The target was a DUF6194 domain-containing protein.

Target sequence: MDPATIEAHIHALGGVETMTLGDDRFFIHNPDGDLPDERKMPFATIVTSDAYDSASDLGREGVYRLNIGLPRDSYRRLFGTPPAARADGGPLDTGHDATVLDVVVPHPVYASQHWVCVLNPGDETFATTVGPLLAEAHDFAARKSANRAARTGG

Starting minibinder sequence: LDYLIFFKGEDVLIFFDDEETGPGALVHLRRKKKNGTVDYEEVYEALRKYNISEEDAKKLVNELKKKIARQ

This is the structural model for those sequences.
């Protein structure tokens, strides 16, 4: 599945803004379109190069990584307890190969925050696994926003 | 505290999300430093202005230091 098709599926979840940096895409829950840039946090991203980390060998032609910020329980259902951060700031030892296409694995840098990733998901992997995870991440971002509004409104 | 750190040329883009204070984002220009390094005190103070706790701000700055050291 190509990045543009994935982006369309993410936007279909509702209230999504895409922020771009070069060829990289950042997906933000912003249903009213009024968040200032200083108040944005993506719930999913698509990165196309090793500019941020080299764990996935993204220099290969046409290879990209979809990253997804999951709720704790969703991450734990898939992978159990996330790995501890490394002292040297290097990629986490997740026990999973972050260079394999079409396989959902712990995020090589941000798994300790319940992030997962997948390189070039195929249509079946997307339909059975990735799409549902994107919906969970989107719902998590929406619930966090609603909870903050309730605190400030109350 | 959740966070994501991105590099764009000489800039550092930091997204963060705290349950109490909500999401935030900072852009820090490394080229403003004489040797192109990050002003970690400026980053810490910016996080404190967002009401991020002292403990969490220190943790994020420490993670940023680790990532910069690997550049």
């Amino acid at each position: 599945m190509d990045p543009a098709t994935i982006e369309a599926h993410i936007h279909a979840l509702g209230g999504v803004e895409t922020m771009t940096l070069g060829d990289d895409r950042f997906f933000i829950h912003n249903p009213d379109g009024d968040l200032p840039d200083e108040r944005k946090m993506p719930f999913a991203t698509i990165v196309t190069s090793d500019a941020y980390d080299s764990a996935s060998d993204l220099g290969r032609e046409g290879v990209y990584r979809l990253n997804i910020g999951l709720p704790r329980d969703s991450y734990r259902r898939l992978f159990g307890t996330p790995p501890a951060a490394r002292a040297d700031g290097g990629p986490l030892d997740t026990g999973h190969d972050a260079t394999v296409l079409d396989v959902v694995v712990p995020h090589p840098v941000y798994a300790s925050q319940h992030w997962v990733c997948v390189l070039n998901p195929g249509d079946e992997t997307f339909a059975t696994t990735v799409g549902p995870l994107l919906a969970e991440a989107h719902d998590f971002a929406a619930r966090k926003s609603a909870n903050r509004a309730a605190r400030t409104g109350g | 505290l959740d966070y994501l750190i991105f590099f764009k040329g000489e800039d550092v883009l930091i997204f963060f999300d705290d349950e109490e204070t909500g999401p935030g984002a900072l852009v820090h220009l490394r080229r403003k430093k004489k040797n192109g390094t990050v002003d970690y005190e400026e980053v810490y103070e910016a996080l404190r202005k967002y009401n991020i706790s002292e403990e969490d701000a220190k943790k994020l700055v420490n993670e940023l230091k680790k990532k910069i050291a690997r550049q």

All structures and changes in binding described here were computed, not measured.

## Variant 1: positions 24 and 66

G to E at position 24, together with K to R at position 66, sharply reduced predicted binding. In the binder's third strand, G24 had grazed target E38, R39 and K40, while K66 in its second helix had rested against target A87 and G89. The variant could not be placed reliably on the target. Glutamate may have been too bulky to replace glycine, but neither mutation was tested alone. The starting design remained the running best.

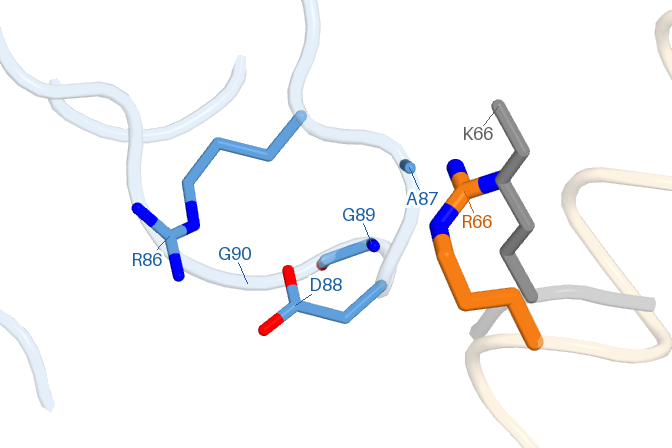
K to R at position 66, overlaid on the earlier design's pose, with the old side chain gray, the new one orange and target residues R86 to G90 blue. Here and below, any dashes link polar atoms that lie close in one sampled model; only those that persist from model to model count as bonds in the text.

## Variant 2: position 7

F to V at position 7 gave a far better predicted binder, which became the running best. Either side chain at this first-strand position only brushed target A51 and Y52. Next door, however, binder K8 gained packing against both and a salt bridge to target D24, while binder K66 and K67 lost some packing. Valine suits strands and may have let this one settle more favorably.

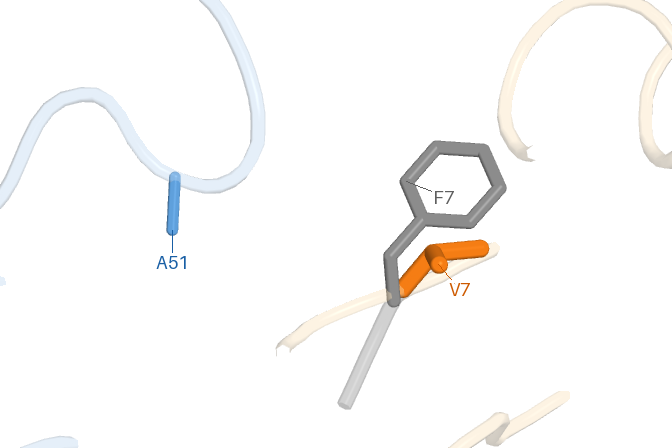
F to V at position 7, beside target A51.

## Variant 3: positions 24 and 71

Combining G to Y at position 24 with Q to W at position 71 was predicted to be strongly deleterious. Both original residues had made only glancing contact, G24 with target E38 to K40 and the terminal Q71 with target A51. No dependable binding mode emerged. As in variant 1, position 24 may have lacked room for a large side chain, though a second mutation again clouded the cause.

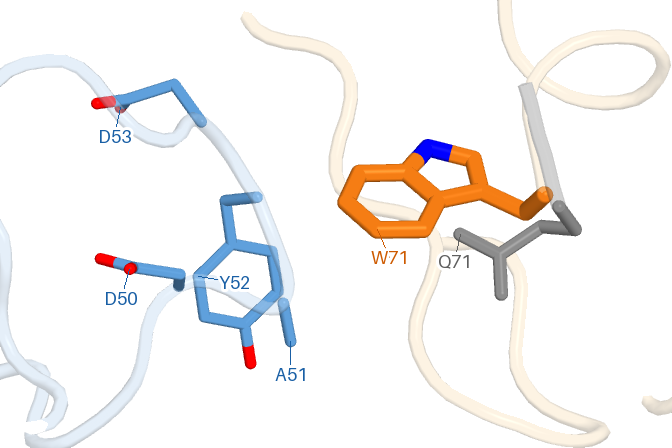
Q to W at position 71, with target D50, A51, Y52 and D53.

## Variant 4: position 15

Predicted binding fell steeply with F to Y at position 15, in the second strand. The phenylalanine had nestled among target M19, F26, K40, M41 and P42, and tyrosine kept all but M19. Elsewhere, binder Y50 lost its hydrogen bond to the backbone of target E38, and binder L26 picked up target D37. The added hydroxyl may have shifted how this design sat.

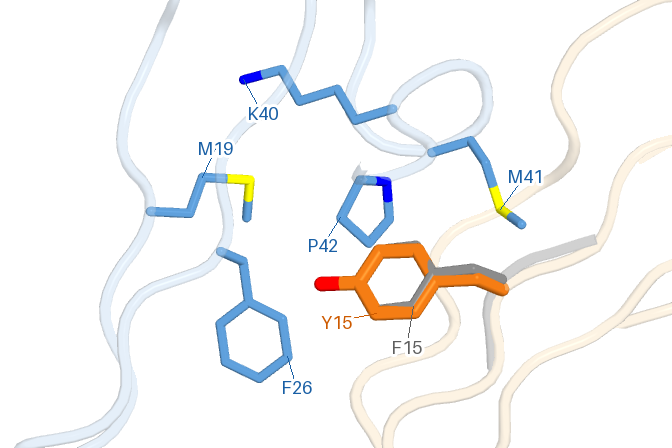
F to Y at position 15, among target M19, F26, K40, M41 and P42.

## Variant 5: position 4

L to W at position 4 was expected to reduce affinity greatly. This first-strand leucine had fitted against a hydrophobic patch formed by target M41, P42, Y110 and W115. With tryptophan, the modelled complex became uncertain, suggesting that the patch could not accommodate the much larger ring system.

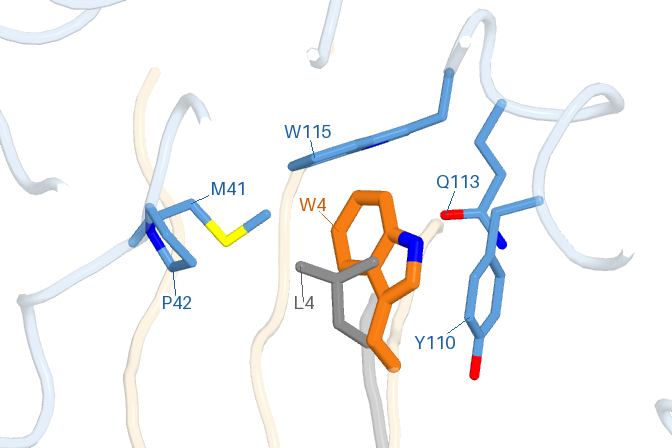
L to W at position 4, with target M41, P42, Y110, Q113 and W115.

## Variant 6: position 8

K to W at position 8 made a much poorer predicted binder. Lysine had suited this spot, pairing its charged tip with target D24 and laying its carbon chain against target A51 and Y52. Tryptophan added bulk and removed the charge, either of which might explain why no convincing pose was found.

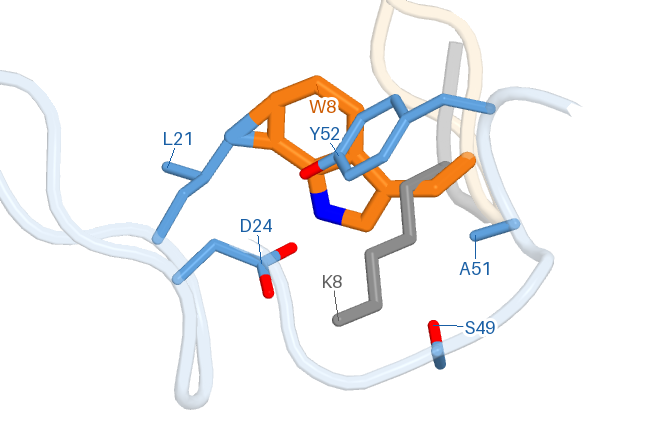
K to W at position 8, near target L21, D24, S49, A51 and Y52.

## Variant 7: position 6

With F to I at position 6, predicted binding was greatly reduced. The first-strand phenylalanine had lain against the target's aromatic F26 and Y52, and the variant had no well-defined placement. Isoleucine, though also hydrophobic, probably lacked the reach and flat face of the ring.

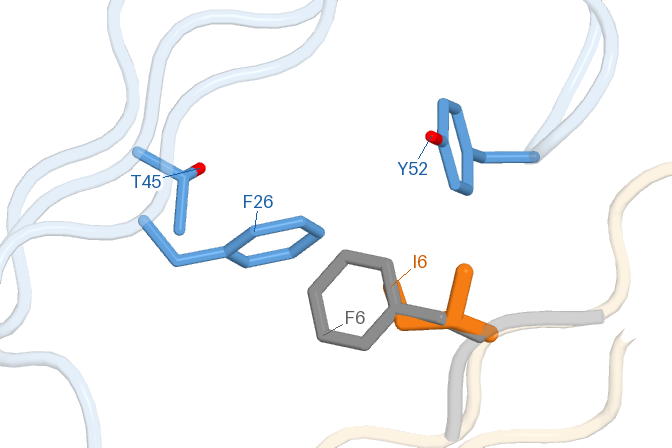
F to I at position 6, with target F26, T45 and Y52.

## Variant 8: positions 16 and 63

F to V at position 16 and E to I at position 63 together improved predicted binding, and both were carried forward. In the second strand, F16 had skimmed target M41, whereas V16 made no lasting contact. In the second helix, E63 had hardly reached target G89, whereas I63 packed against it and D88.

Binder R70 also gained a salt bridge to target D88, and binder L26 and Y50 gained packing on target D37 and E38, respectively. Some contacts went, including the hydrogen bond from Y50 to E38. Removing a negative charge near D88 plausibly helped, but the two mutations were never separated.

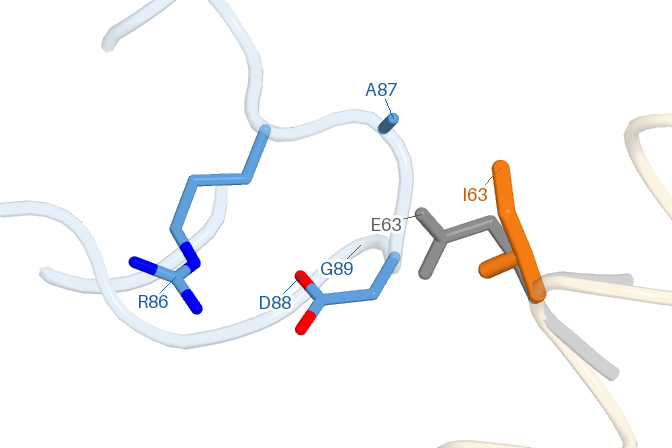
E to I at position 63, beside target R86, A87, D88 and G89.

## Variant 9: position 23

P to K at position 23, in the third strand, was predicted to be beneficial and joined the running best. Proline had leaned on target R39, K40 and M41 and made a backbone hydrogen bond to target R148. Lysine only grazed R39, but the backbone of binder G22 now hydrogen-bonded to that arginine, and binder L13 and L26 gained packing on target F26 and K40, respectively. The benefit may have come more from releasing proline's backbone constraint than from lysine itself.

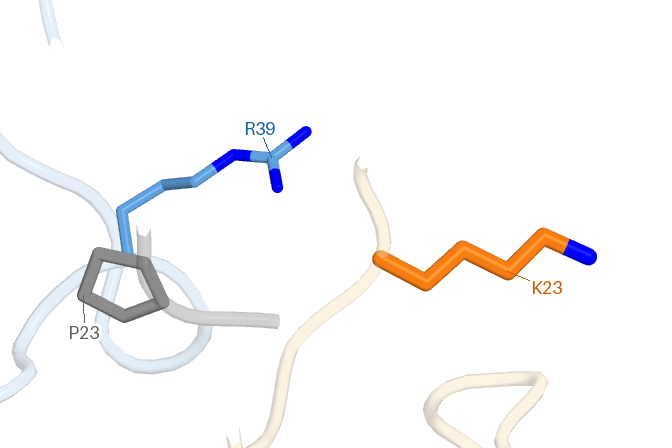
P to K at position 23, near target R39, with the old binder overlaid on the new pose.

## Variant 10: position 70

R to E at position 70 left predicted binding essentially unchanged, so variant 9 stayed the running best. From the second helix, arginine had formed a salt bridge with target D88 and a hydrogen bond to its backbone. Glutamate held no stable contact, and binder K67 lost its hydrogen bond to target Y52. Binder K66, however, took over the salt bridge to D88, perhaps compensating.

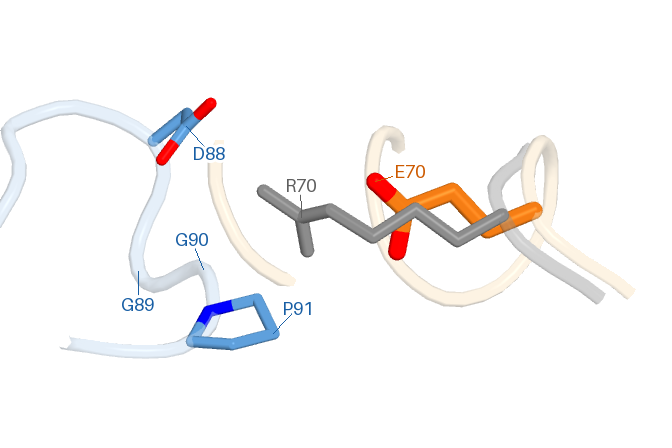
R to E at position 70, with target D88, G89, G90 and P91.

## Variant 11: position 15

F to Y at position 15, now made in variant 9, was predicted to be neutral and was not kept. Tyrosine again lost target M19 while retaining the rest of the patch, and binder L26 slipped off target K40. Losing M19 therefore could not by itself explain variant 4. The Y50 hydrogen bond lost there was already absent here, one possible reason for the difference.

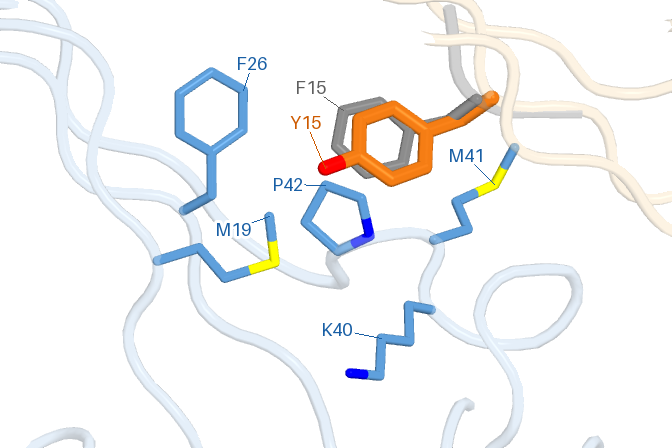
F to Y at position 15, surrounded by target M19, F26, K40, M41 and P42.

## Variant 12: positions 26 and 67

Pairing L to W at position 26 with K to M at position 67 produced a poorer predicted binder. In the third strand, tryptophan kept leucine's contact with target D37 but traded target K40 for M19. In the second helix, methionine gave up lysine's hydrogen bond to the backbone of target Y52 and merely brushed target G89 and Y110. Binder Y3 gained packing on target Q113. This variant alone could not show which mutation was costly.

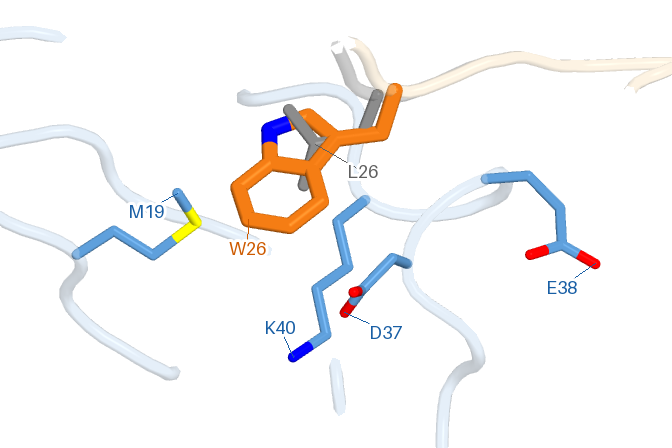
L to W at position 26, with target M19, D37, E38 and K40.

## Variant 13: position 71

Q to E at position 71 was expected to leave affinity about the same, and variant 9 stood. The terminal glutamine had hydrogen-bonded to the backbone of target A51, while glutamate made no persistent contact. A bond at the chain's end, where residues tend to be mobile, probably contributed little.

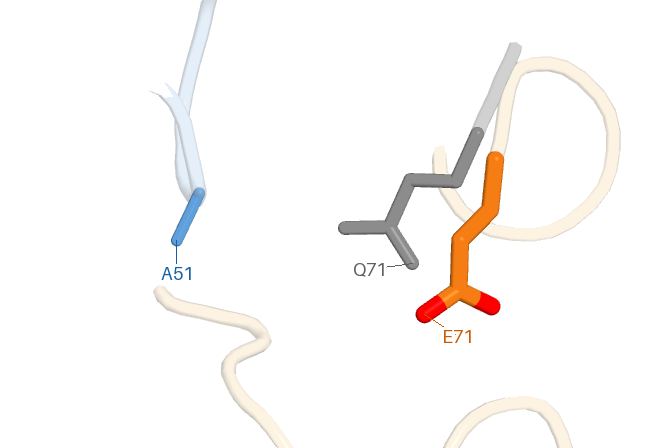
Q to E at position 71, beside target A51.

## Variant 14: position 22

Predicted binding hardly moved with G to D at position 22, and the mutation was not retained. Aspartate kept this third-strand residue's backbone hydrogen bond to target R39 and added salt bridges to target R39, R148 and R151, while binder L26 lost target K40. That loss, or the cost of stripping water from the charges, may have offset the attraction.

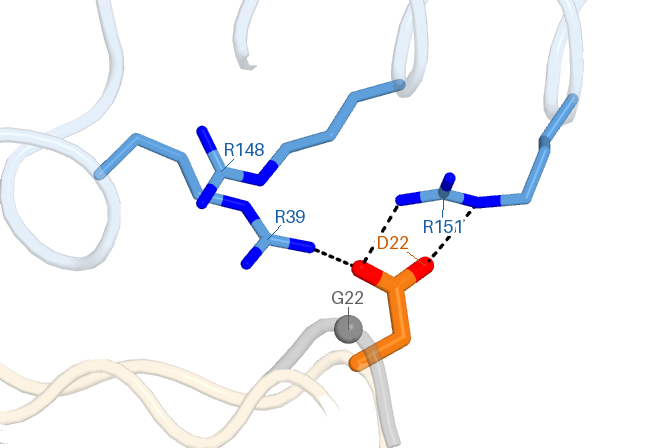
G to D at position 22, with target R39, R148 and R151.

## Variant 15: position 67

K to L at position 67 was predicted to be neutral, leaving the running best as it was. Leucine lost the hydrogen bond to the backbone of target Y52 and formed nothing steady in its place. That bond thus seemed dispensable, hinting that W26 was the liability in variant 12, although leucine and methionine need not behave alike.

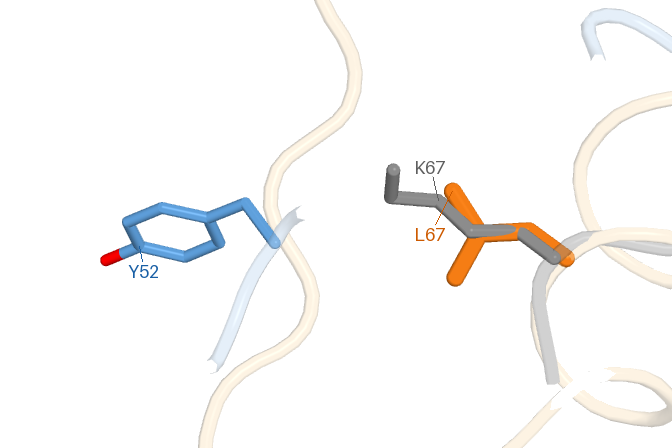
K to L at position 67, near target Y52.

## Variant 16: position 21

T to Q at position 21 made no appreciable difference to predicted binding and was not carried forward. Neither residue engaged the target consistently from this loop, so exchanging one polar side chain for another apparently mattered little.

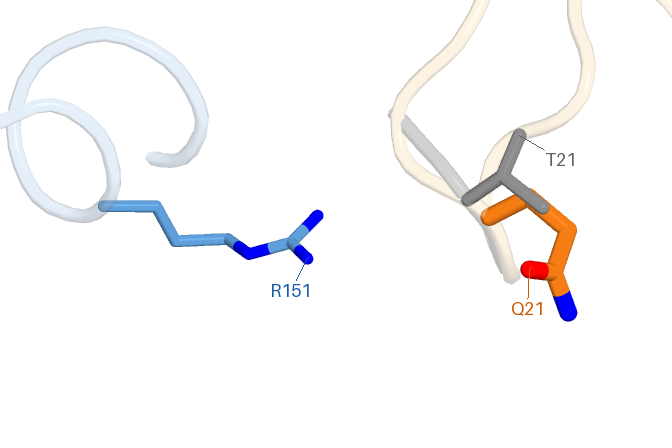
T to Q at position 21, with target R151.

## The overall best

Variant 9 was the best design, and a far better predicted binder than the start. It carried F to V at position 7, F to V at position 16, P to K at position 23 and E to I at position 63.

Final sequence: LDYLIFVKGEDVLIFVDDEETGKGALVHLRRKKKNGTVDYEEVYEALRKYNISEEDAKKLVNILKKKIARQ

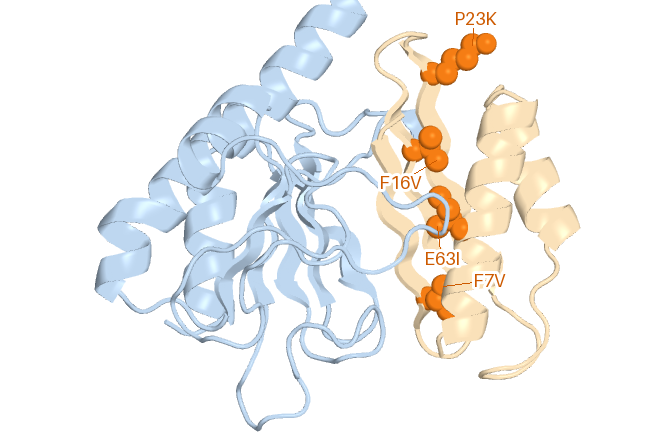
The whole final complex, with the target pale blue, the binder pale orange and the side chains that differ from the start as orange spheres.

## What this target wanted

The predictions favored closely fitted hydrophobic side chains on the binder's strands: leucine at position 4 against target M41, P42, Y110 and W115, phenylalanine at 6 against target F26 and Y52, and an aromatic ring at 15, where phenylalanine was safer than tyrosine. They also favored valine at 7 beside a lysine at 8 that reached target D24.

Around this core, binder Y3, I5, E19, G22 and A25 supplied backbone hydrogen bonds, and the acidic D17 paired with target K144 and R148. Lysine was preferred to proline at 23, and isoleucine at 63, facing target D88 and G89, was favored in combination with valine at 16.

The predictions argued against tryptophan at 4 or 8 and isoleucine at 6 and, less certainly, against replacing G24 with a large residue or enlarging L26. Single mutations at 21, 22, 67, 70 and 71 were tolerated, but extra salt bridges at position 22 brought no predicted gain.